The target is the CobW C-terminal domain-containing protein from Paracoccus methylarcula.

Target sequence: MPVPARGHVPTPAPHGQFASLLLTPDGLVDAEGLAQALAGDPDITRAKGFVPTRTGLALLHVVGHRNSVEAATGDHPVGVVCIGLKGRLDPARLNRAMSDAEAAVRPVS

Starting nanobody, numbered sequentially along the chain: QVQLVESGGGLVQAEGSLRLSCLVSGDISNALLMGWYRQAPGKQREFVARIDRFGNINYADSVRGRFTISKDNSKKTLYLQMGSLQPEDTAVYYCRLISYSIYWGQGTQVTVSS

Here is the predicted structure of the unmutated complex.
């Protein structure tokens, strides 16, 4: 009697295969620069969130290598959630990307 | 045009408590983040605590569990309740508000004697 083949649809990846990291800004942010840096990071699958800018709160989206920045409408919690494979997100590198984006904004006064 | 005025600083013995207040004047409709920073003599200014409009709070590791940030929107006031104070907490404490610009208060001195 042959053993039945294990023909089944692959189990969806459990939540434990992905991790998230919240980047919290500590100043005004160059949102375009941050979006480009995160989109260029090979360990980031997605990123989304809101950052303060010189022109107001901005919505940042990163999916793979693509990114967009647009003015936010309405109230939103400040911060950018970065998603990638567990063990691949490097908090030091990602927080440095935020710090660099903050440093790129020139003081007005 | 936003102005921030801190108060509540002073001299306190170790293990003591203080509550700092930051009164905000002007238009706060665009305020996104508010927070406290401190600068000890000979050191760089460092982050202490921040709160956003939704009440999400972050603390520096050195103060977590001892300090509590809060705000009262009706009074336009940000608070920092500081407990279990140690000499290492001695610094000028600054209130900060972020909107389209970054606004700082003048600072209030906190001195913790051993």
């Amino acid at each position: 009697m042959p053993v039945p083949a294990r023909g089944h649809v692959p189990t969806p990846a459990p939540h434990g295969q992905f991790a998230s990291l919240l980047l919290t800004p500590d100043g005004l942010v160059d949102a375009e620069g941050l979006a480009q840096a995160l989109a260029g990071d090979p360990d980031i699958t997605r990123a989304k969130g809101f950052v303060p800018t010189r022109t107001g709160l901005a919505l940042l989206h990163v999916v793979g290598h693509r990114n967009s920045v647009e003015a936010a409408t309405g109230d939103h919690p400040v911060g950018v959630v970065c998603i990638g494979l567990k063990g691949r997100l490097d908090p030091a590198r990602l927080n440095r990307a935020m710090s660099d984006a903050e440093a790129a904004v020139r003081p007005v006064s | 045009q936003v102005q921030l005025v801190e108060s509540g600083g002073g001299l306190v013995q170790a293990e003591g408590s203080l509550r700092l207040s930051c009164l905000v004047s002007g238009d706060i409709s665009n305020a996104l983040l508010m927070g406290w920073y401190r600068q000890a003599p000979g050191k760089q200014r460092e982050f202490v605590a921040r709160i956003d409009r939704f009440g999400n709070i972050n603390y520096a590791d050195s103060v977590r569990g001892r300090f509590t940030i809060s705000k009262d929107n009706s009074k336009k006031t940000l608070y920092l309740q500081m407990g279990s104070l140690q000499p290492e907490d001695t610094a000028v404490y600054y209130c900060r508000l972020i909107s389209y610009s970054i606004y700082w208060g003048q600072g209030t001195q906190v001195t913790v004697s051993s």

All structures and binding outcomes here are computed predictions, and none comes from an experiment.

## Mutant 1: F54W

F54W on the target: a probable impairment. In the starting design, the binder's F54 in CDR2 lies against the target loop D75, H76 and P77. With tryptophan there, no reliable binding pose emerges, possibly because the larger double ring fits that loop poorly. The substitution is dropped.

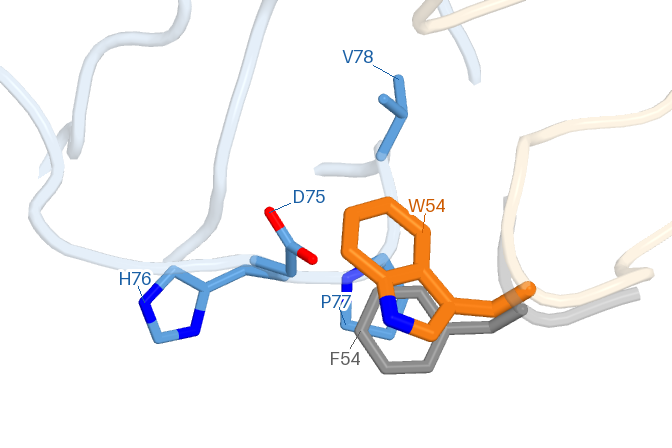
F54W beside target D75, H76, P77 and V78, with the old side chain gray, the new one orange and the target's residues blue. These views use one predicted model apiece and draw its polar contacts as dashes; a bond that most other predictions lack is treated as absent in the text.

## Mutant 2: R50L and D52S

Basically, R50L with D52S pushes predicted binding downward. In the binder's CDR2, R50 forms a salt bridge with target D26 and touches T24, while D52 grazes target P77 and V78. The mutant has no dependable pose. Leucine cannot pair with a carboxylate, which is a plausible cause, although serine may contribute. Neither is kept.

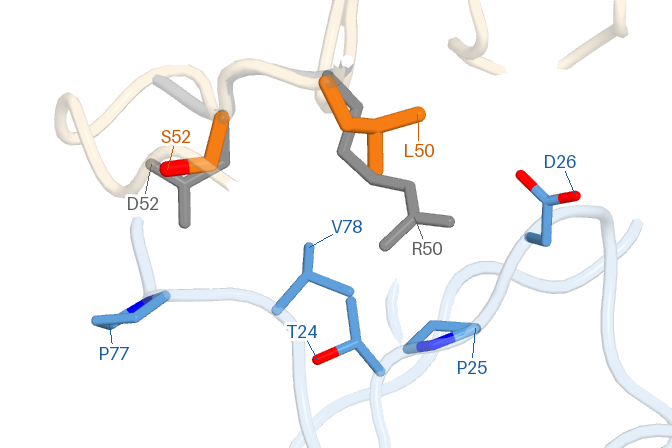
R50L and D52S overlaid on the earlier pose, near target T24, D26, P77 and V78.

## Mutant 3: S101G

The S101G variant's engagement with the target likely remains steady. Serine at this CDR3 position only brushes target L28, and glycine does the same, so the hydroxyl seems to add little. The starting nanobody remains the best design so far.

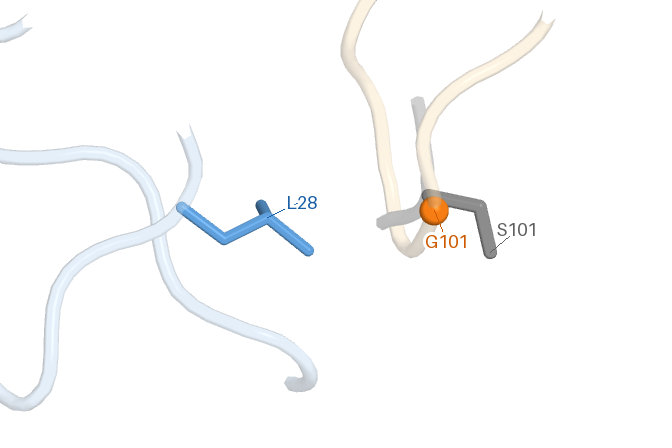
S101G next to target L28.

## Mutant 4: Y100I and I102F

For Y100I with I102F, the computed consequence for complex formation is a loss. In CDR3, the binder's Y100 rests on target T55 and G56, and its I102 meets target L28. Both replacements are hydrophobic, but they trade a ring for a branched chain and vice versa, so shape may be the problem. The pose becomes uncertain, and both are discarded.

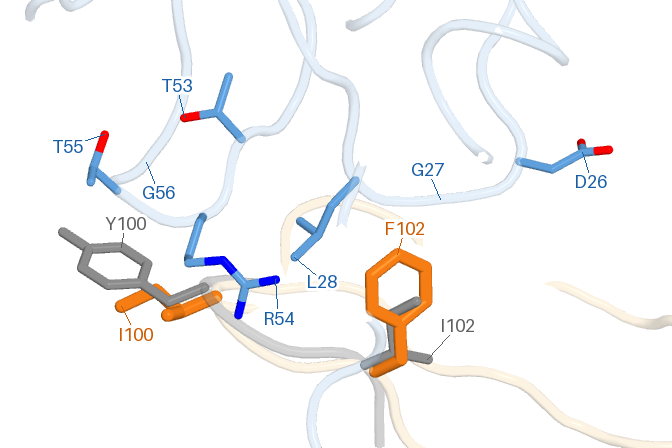
Y100I and I102F near target L28, T55 and G56.

## Mutant 5: L33A and S101G

The expected outcome of L33A with S101G is a loss of binding to the target. The binder's L33 in CDR1 makes a hydrophobic contact with target V78, and the mutant cannot be placed reliably. Since S101G alone is neutral, the likely cause is alanine being too short to preserve that contact. The pair is dropped.

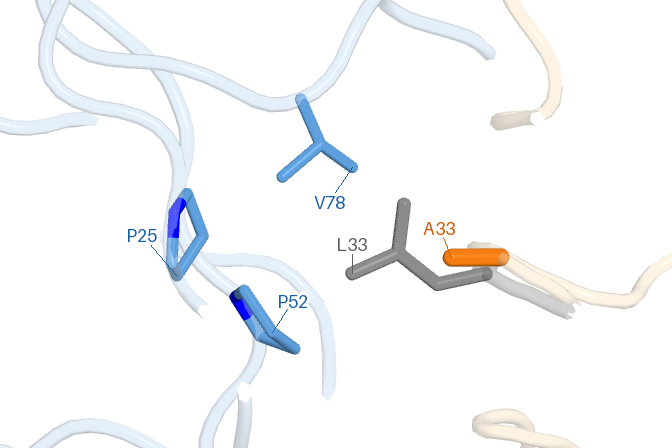
L33A overlaid on the earlier pose, near target P25, P52 and V78.

## Mutant 6: L33W, R53Y, F54R and Y100R

With L33W, R53Y, F54R and Y100R, the predicted grip on the target is looser than before. The binder's L33 gains bulk beside target V78, its R53 loses the charge that pairs with target D75, and its rings at 54 and 100 become flexible cations. No trustworthy pose results, and the blame cannot be divided. None is carried forward.

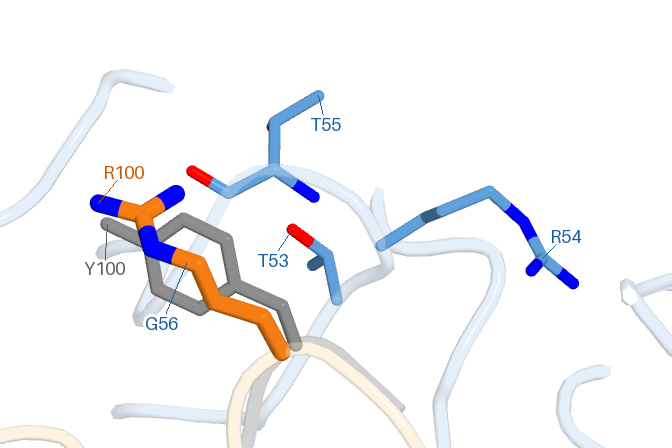
Y100R overlaid on the earlier pose, beside target T53 through G56.

## Mutant 7: R53N

R53N on the target: a probable improvement. The binder's R53 in CDR2 forms a salt bridge with target D75, whereas asparagine makes no persistent contact, so the contacts do not explain the gain. An exposed salt bridge can be worth little once the costs of shedding water and immobilizing a long side chain are paid, which may apply here. This mutant becomes the best design so far.

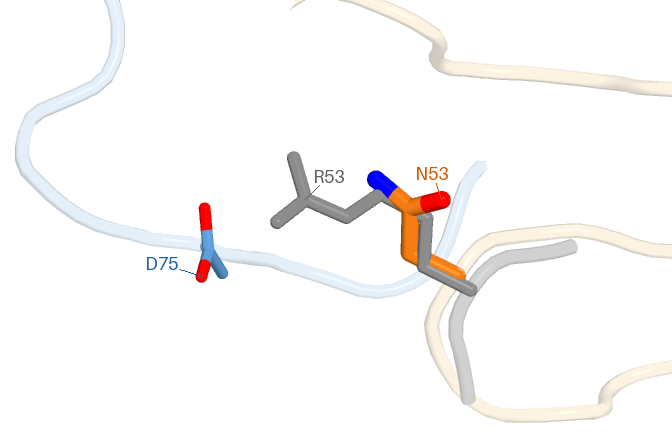
R53N next to target D75.

## Mutant 8: N56D and N58K

Basically, N56D with N58K pushes predicted binding sharply downward. These CDR2 asparagines sit at the edge of the interface, with the binder's N56 just reaching target P77 and its N58 just reaching target T24. The mutant has no convincing pose. Such light contacts hardly account for so large a drop, though the new charges might disturb CDR2. Both asparagines stay.

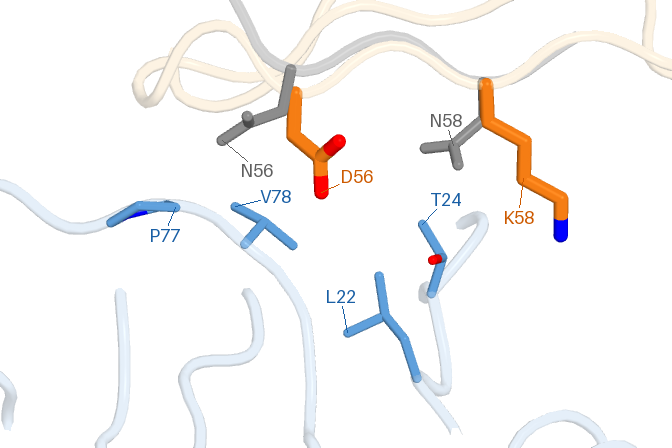
N56D and N58K overlaid on the earlier pose, near target L22, T24, P77 and V78.

## Mutant 9: R96N and Y100F

With R96N and Y100F, engagement with the target likely fades a great deal. The binder's R96 in CDR3 holds target D26 through both a salt bridge and a hydrogen bond to its backbone. Asparagine is shorter and neutral, while Y100F only removes a hydroxyl from the ring lying along target R54, T55 and G56. That makes R96N the stronger suspect for the unresolved pose, though it is not isolated. Neither is kept.

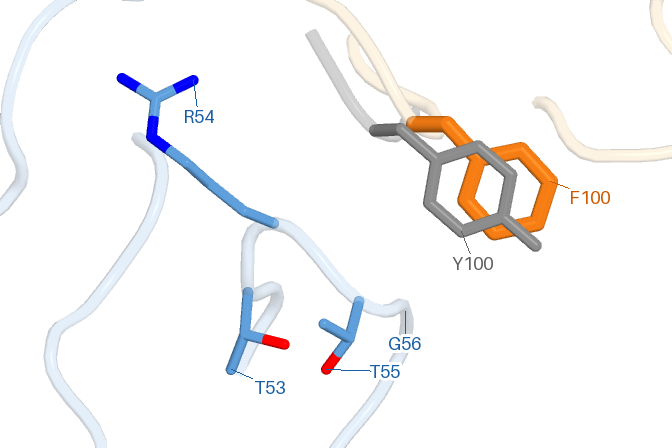
Y100F overlaid on the earlier pose, beside target T53 through G56.

## Mutant 10: L32H, R50N, N56W and R96Y

For L32H, R50N, N56W and R96Y together, the computed consequence for complex formation is a large loss. Both binder arginines that pair with target D26 disappear. Meanwhile, a polar ring replaces the CDR1 leucine against target P52 and L57, and a bulky one arrives near target P77. No reliable pose is found. Leaving D26 without a positive partner could be enough, but any of the substitutions may contribute, and all are dropped.

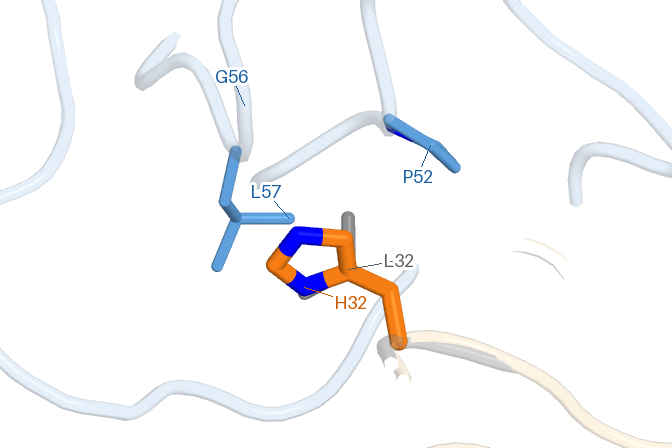
L32H overlaid on the earlier pose, near target P52, G56 and L57.

## Mutant 11: L33Y

The expected outcome of L33Y is a large loss of binding to the target. Tyrosine still touches target V78, as leucine does, but other contacts go: binder D52 loses its hydrogen bond to the V78 backbone, and binder I98 leaves target L28. The ring probably wedges the surfaces apart. Together with the alanine mutant, this suggests a space suited to a medium-sized side chain, and L33 stays.

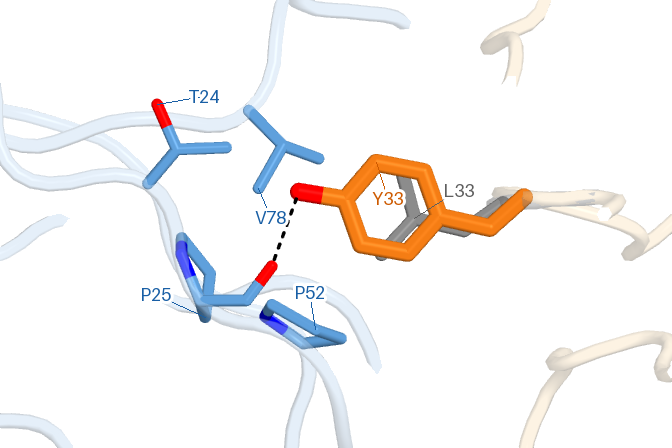
L33Y among target T24, P25, P52 and V78.

## Mutant 12: L32I and F54Y

With L32I and F54Y, the predicted grip on the target is tighter than before. The binder's I32 keeps leucine's contacts with target P52 and L57 and adds G56. Its Y54 covers target D75, H76 and P77 as phenylalanine does. Binder R50 nestles less closely against target D26 but retains the salt bridge. A better fit at 32 or an exposed hydroxyl at 54 could be helping, and the two cannot be separated. Both join R53N in the best design so far.

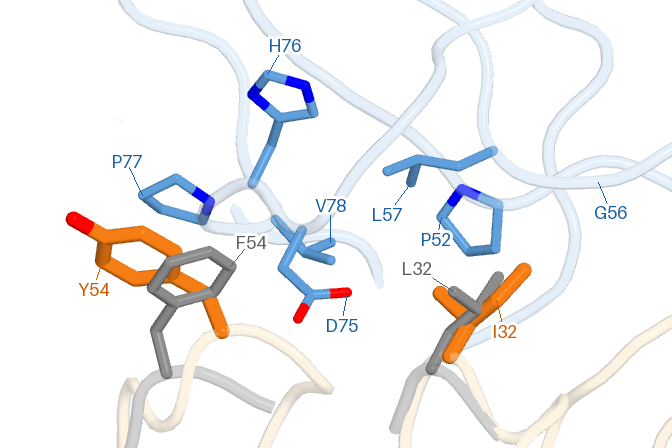
L32I near target P52, G56 and L57, and F54Y near target D75, H76 and P77.

## Mutant 13: R50H, R96I, S99D and Y100H

R50H, R96I, S99D and Y100H on the target: a probable severe impairment. The nanobody is modelled in a different pose. Its H50 meets target A19 and hydrogen bonds to S20, its I96 touches target V81, and its D99 and H100 make backbone hydrogen bonds with target R46. These contacts apparently do not make up for the lost salt bridges to target D26, whose absence may be why the binder moves. The set is discarded.

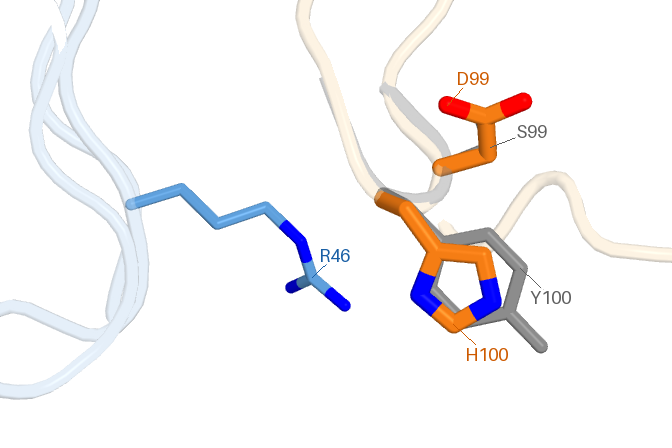
S99D and Y100H near target R46, with the earlier binder overlaid on the mutant's pose.

## Mutant 14: R96S

Basically, R96S pushes predicted binding steeply downward. This substitution isolates the CDR3 arginine. Serine has neither the reach nor the charge to reproduce its hold on the side chain and backbone of target D26, and the pose becomes unreliable even with binder R50 present. R96 looks like an anchor and is retained.

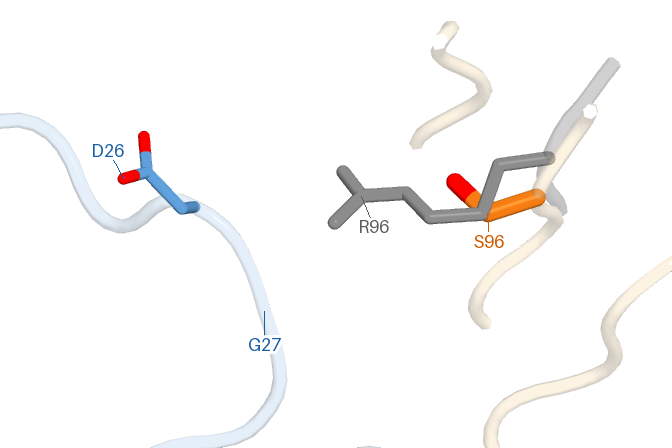
R96S beside target D26 and G27.

## Mutant 15: R96W

The R96W variant's engagement with the target likely fades badly. Tryptophan offers bulk and a hydrogen bond donor, yet it cannot form a salt bridge with target D26, and again no dependable pose emerges. With small and large replacements both faring poorly, the position seems to need arginine's charge and geometry. The best design so far is unchanged.

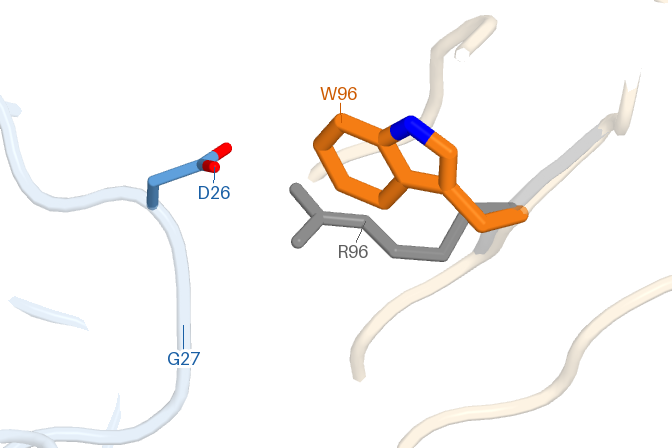
R96W overlaid on the earlier pose, beside target D26 and G27.

## Mutant 16: I98M and I102E

For I98M with I102E, the computed consequence for complex formation is a large loss. Both CDR3 isoleucines lean on target L28, and I98 also covers target G27. Methionine is more flexible, and glutamate brings a charge to a hydrophobic contact not far from the acidic target D26. Either could explain why the mutant cannot be placed with confidence. Both isoleucines stay.

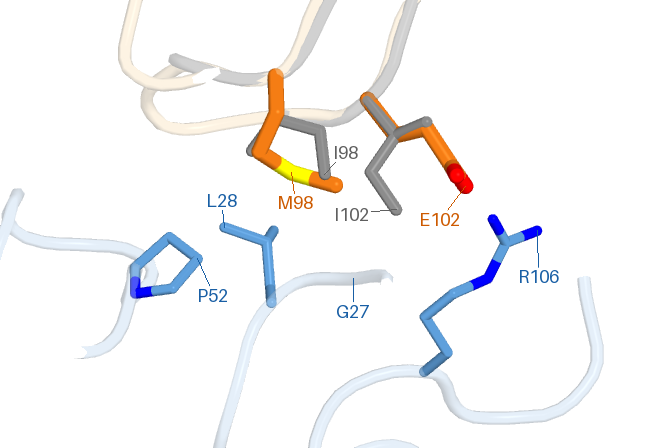
I98M and I102E overlaid on the earlier pose, near target G27, L28, P52 and R106.

## Mutant 17: I32L, N53R, Y54F and Y100R

The expected outcome of I32L, N53R, Y54F and Y100R is a large loss of binding to the target. This amounts to the starting nanobody plus Y100R. Binder position 32 gives up target G56, while position 53, where asparagine now touches target D75, regains its salt bridge. The binder's R100 touches target T55 and hydrogen bonds to its backbone but leaves G56.

The added polar contacts bring no net benefit. Undoing the earlier gains probably explains at least part of the drop, so the share due to Y100R is unclear. None is kept.

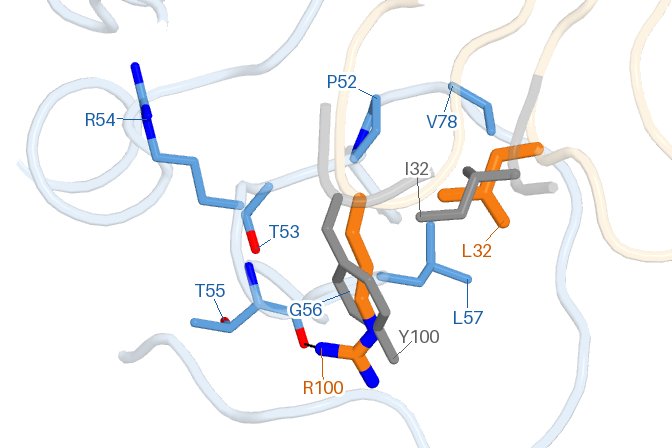
I32L and Y100R beside the target stretch from P52 to L57.

## Mutant 18: R50K and D52T

With R50K and D52T, the predicted grip on the target is far looser than before. Lysine keeps the positive charge facing target D26 but lacks arginine's broad, flat hydrogen bonding group. Threonine removes the carboxylate from binder D52, which sits against target V78 and hydrogen bonds to its backbone. No credible pose results. As in mutant 2, the two positions change together, so either may be responsible, and both stay as they are.

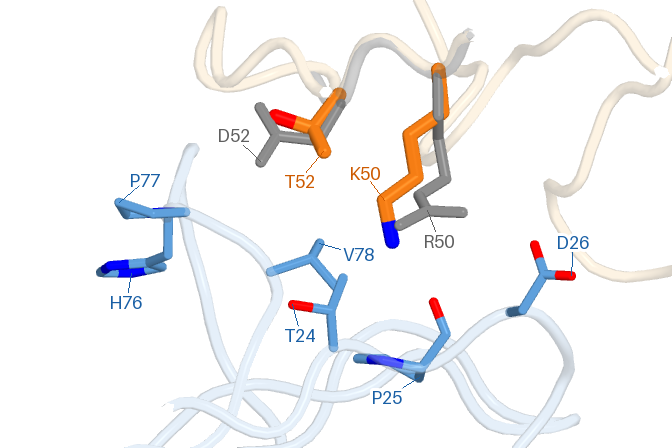
R50K and D52T overlaid on the earlier pose, near target D26, P77 and V78.

## Mutant 19: I32Q, Y59F, Y100N and S101E

I32Q, Y59F, Y100N and S101E on the target: a probable improvement. The binder's Q32 keeps contact with target P52 and G56 and adds hydrogen bonds to the backbone of target T53 and L57. A glutamine amide can both donate and accept, which suits exposed backbone.

In CDR3, N100 gives up tyrosine's contact with target T55 and G56 and only skims target L28 and R54, while E101 reaches target V108. Binder position 59 has no lasting contact with either ring. The Q32 hydrogen bonds are an appealing explanation, but no substitution is isolated. All four are carried forward.

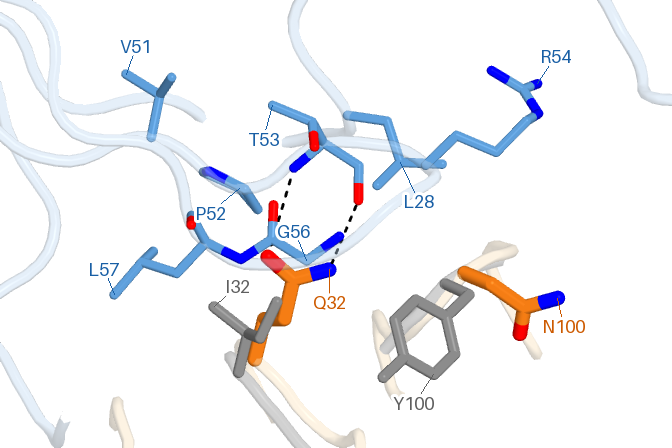
I32Q and Y100N near target L28 and the stretch from V51 to L57.

## The resulting design

Mutant 19 is the best design overall, with a confidently modelled interface and much better predicted binding than the start. Relative to the starting nanobody, it carries L32Q, R53N, F54Y, Y59F, Y100N and S101E.

Final sequence: QVQLVESGGGLVQAEGSLRLSCLVSGDISNAQLMGWYRQAPGKQREFVARIDNYGNINFADSVRGRFTISKDNSKKTLYLQMGSLQPEDTAVYYCRLISNEIYWGQGTQVTVSS

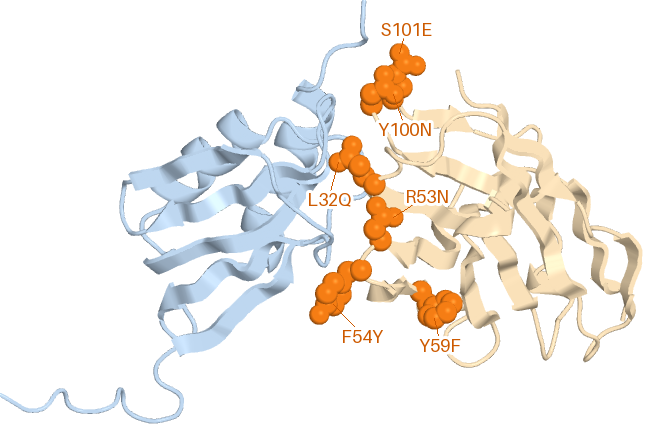
The whole final complex, with the target pale blue, the binder pale orange and the side chains that differ from the start as orange spheres.

## What this target wants

Above all, the predictions favor a positively charged, hydrogen bonding site for target D26, formed by binder R96 and R50 with help from framework Y37. The evidence is strongest for R96, the only one of these changed on its own. Around that site they favor medium-sized aliphatic side chains: binder L33 against target V78, and binder I98 and I102 against target L28.

Along the target loop from D75 to V78, the favored binder has a neutral asparagine at 53, a single aromatic ring at 54 and an aspartate at 52 for the V78 backbone. Near target P52 through L57, it has glutamine at 32 to bond with the backbone, although that preference comes from a combined mutant. Positions 100 and 101 look more adaptable, and a ring at 100 is dispensable in the final design.

The predictions argue against replacing the arginines facing target D26, shrinking or enlarging binder L33, or putting tryptophan at 54. More tentatively, they disfavor new charges at binder positions 56, 58 and 102. They also give no reason to pursue a salt bridge with target D75, since predicted binding improves when asparagine replaces the arginine that makes it.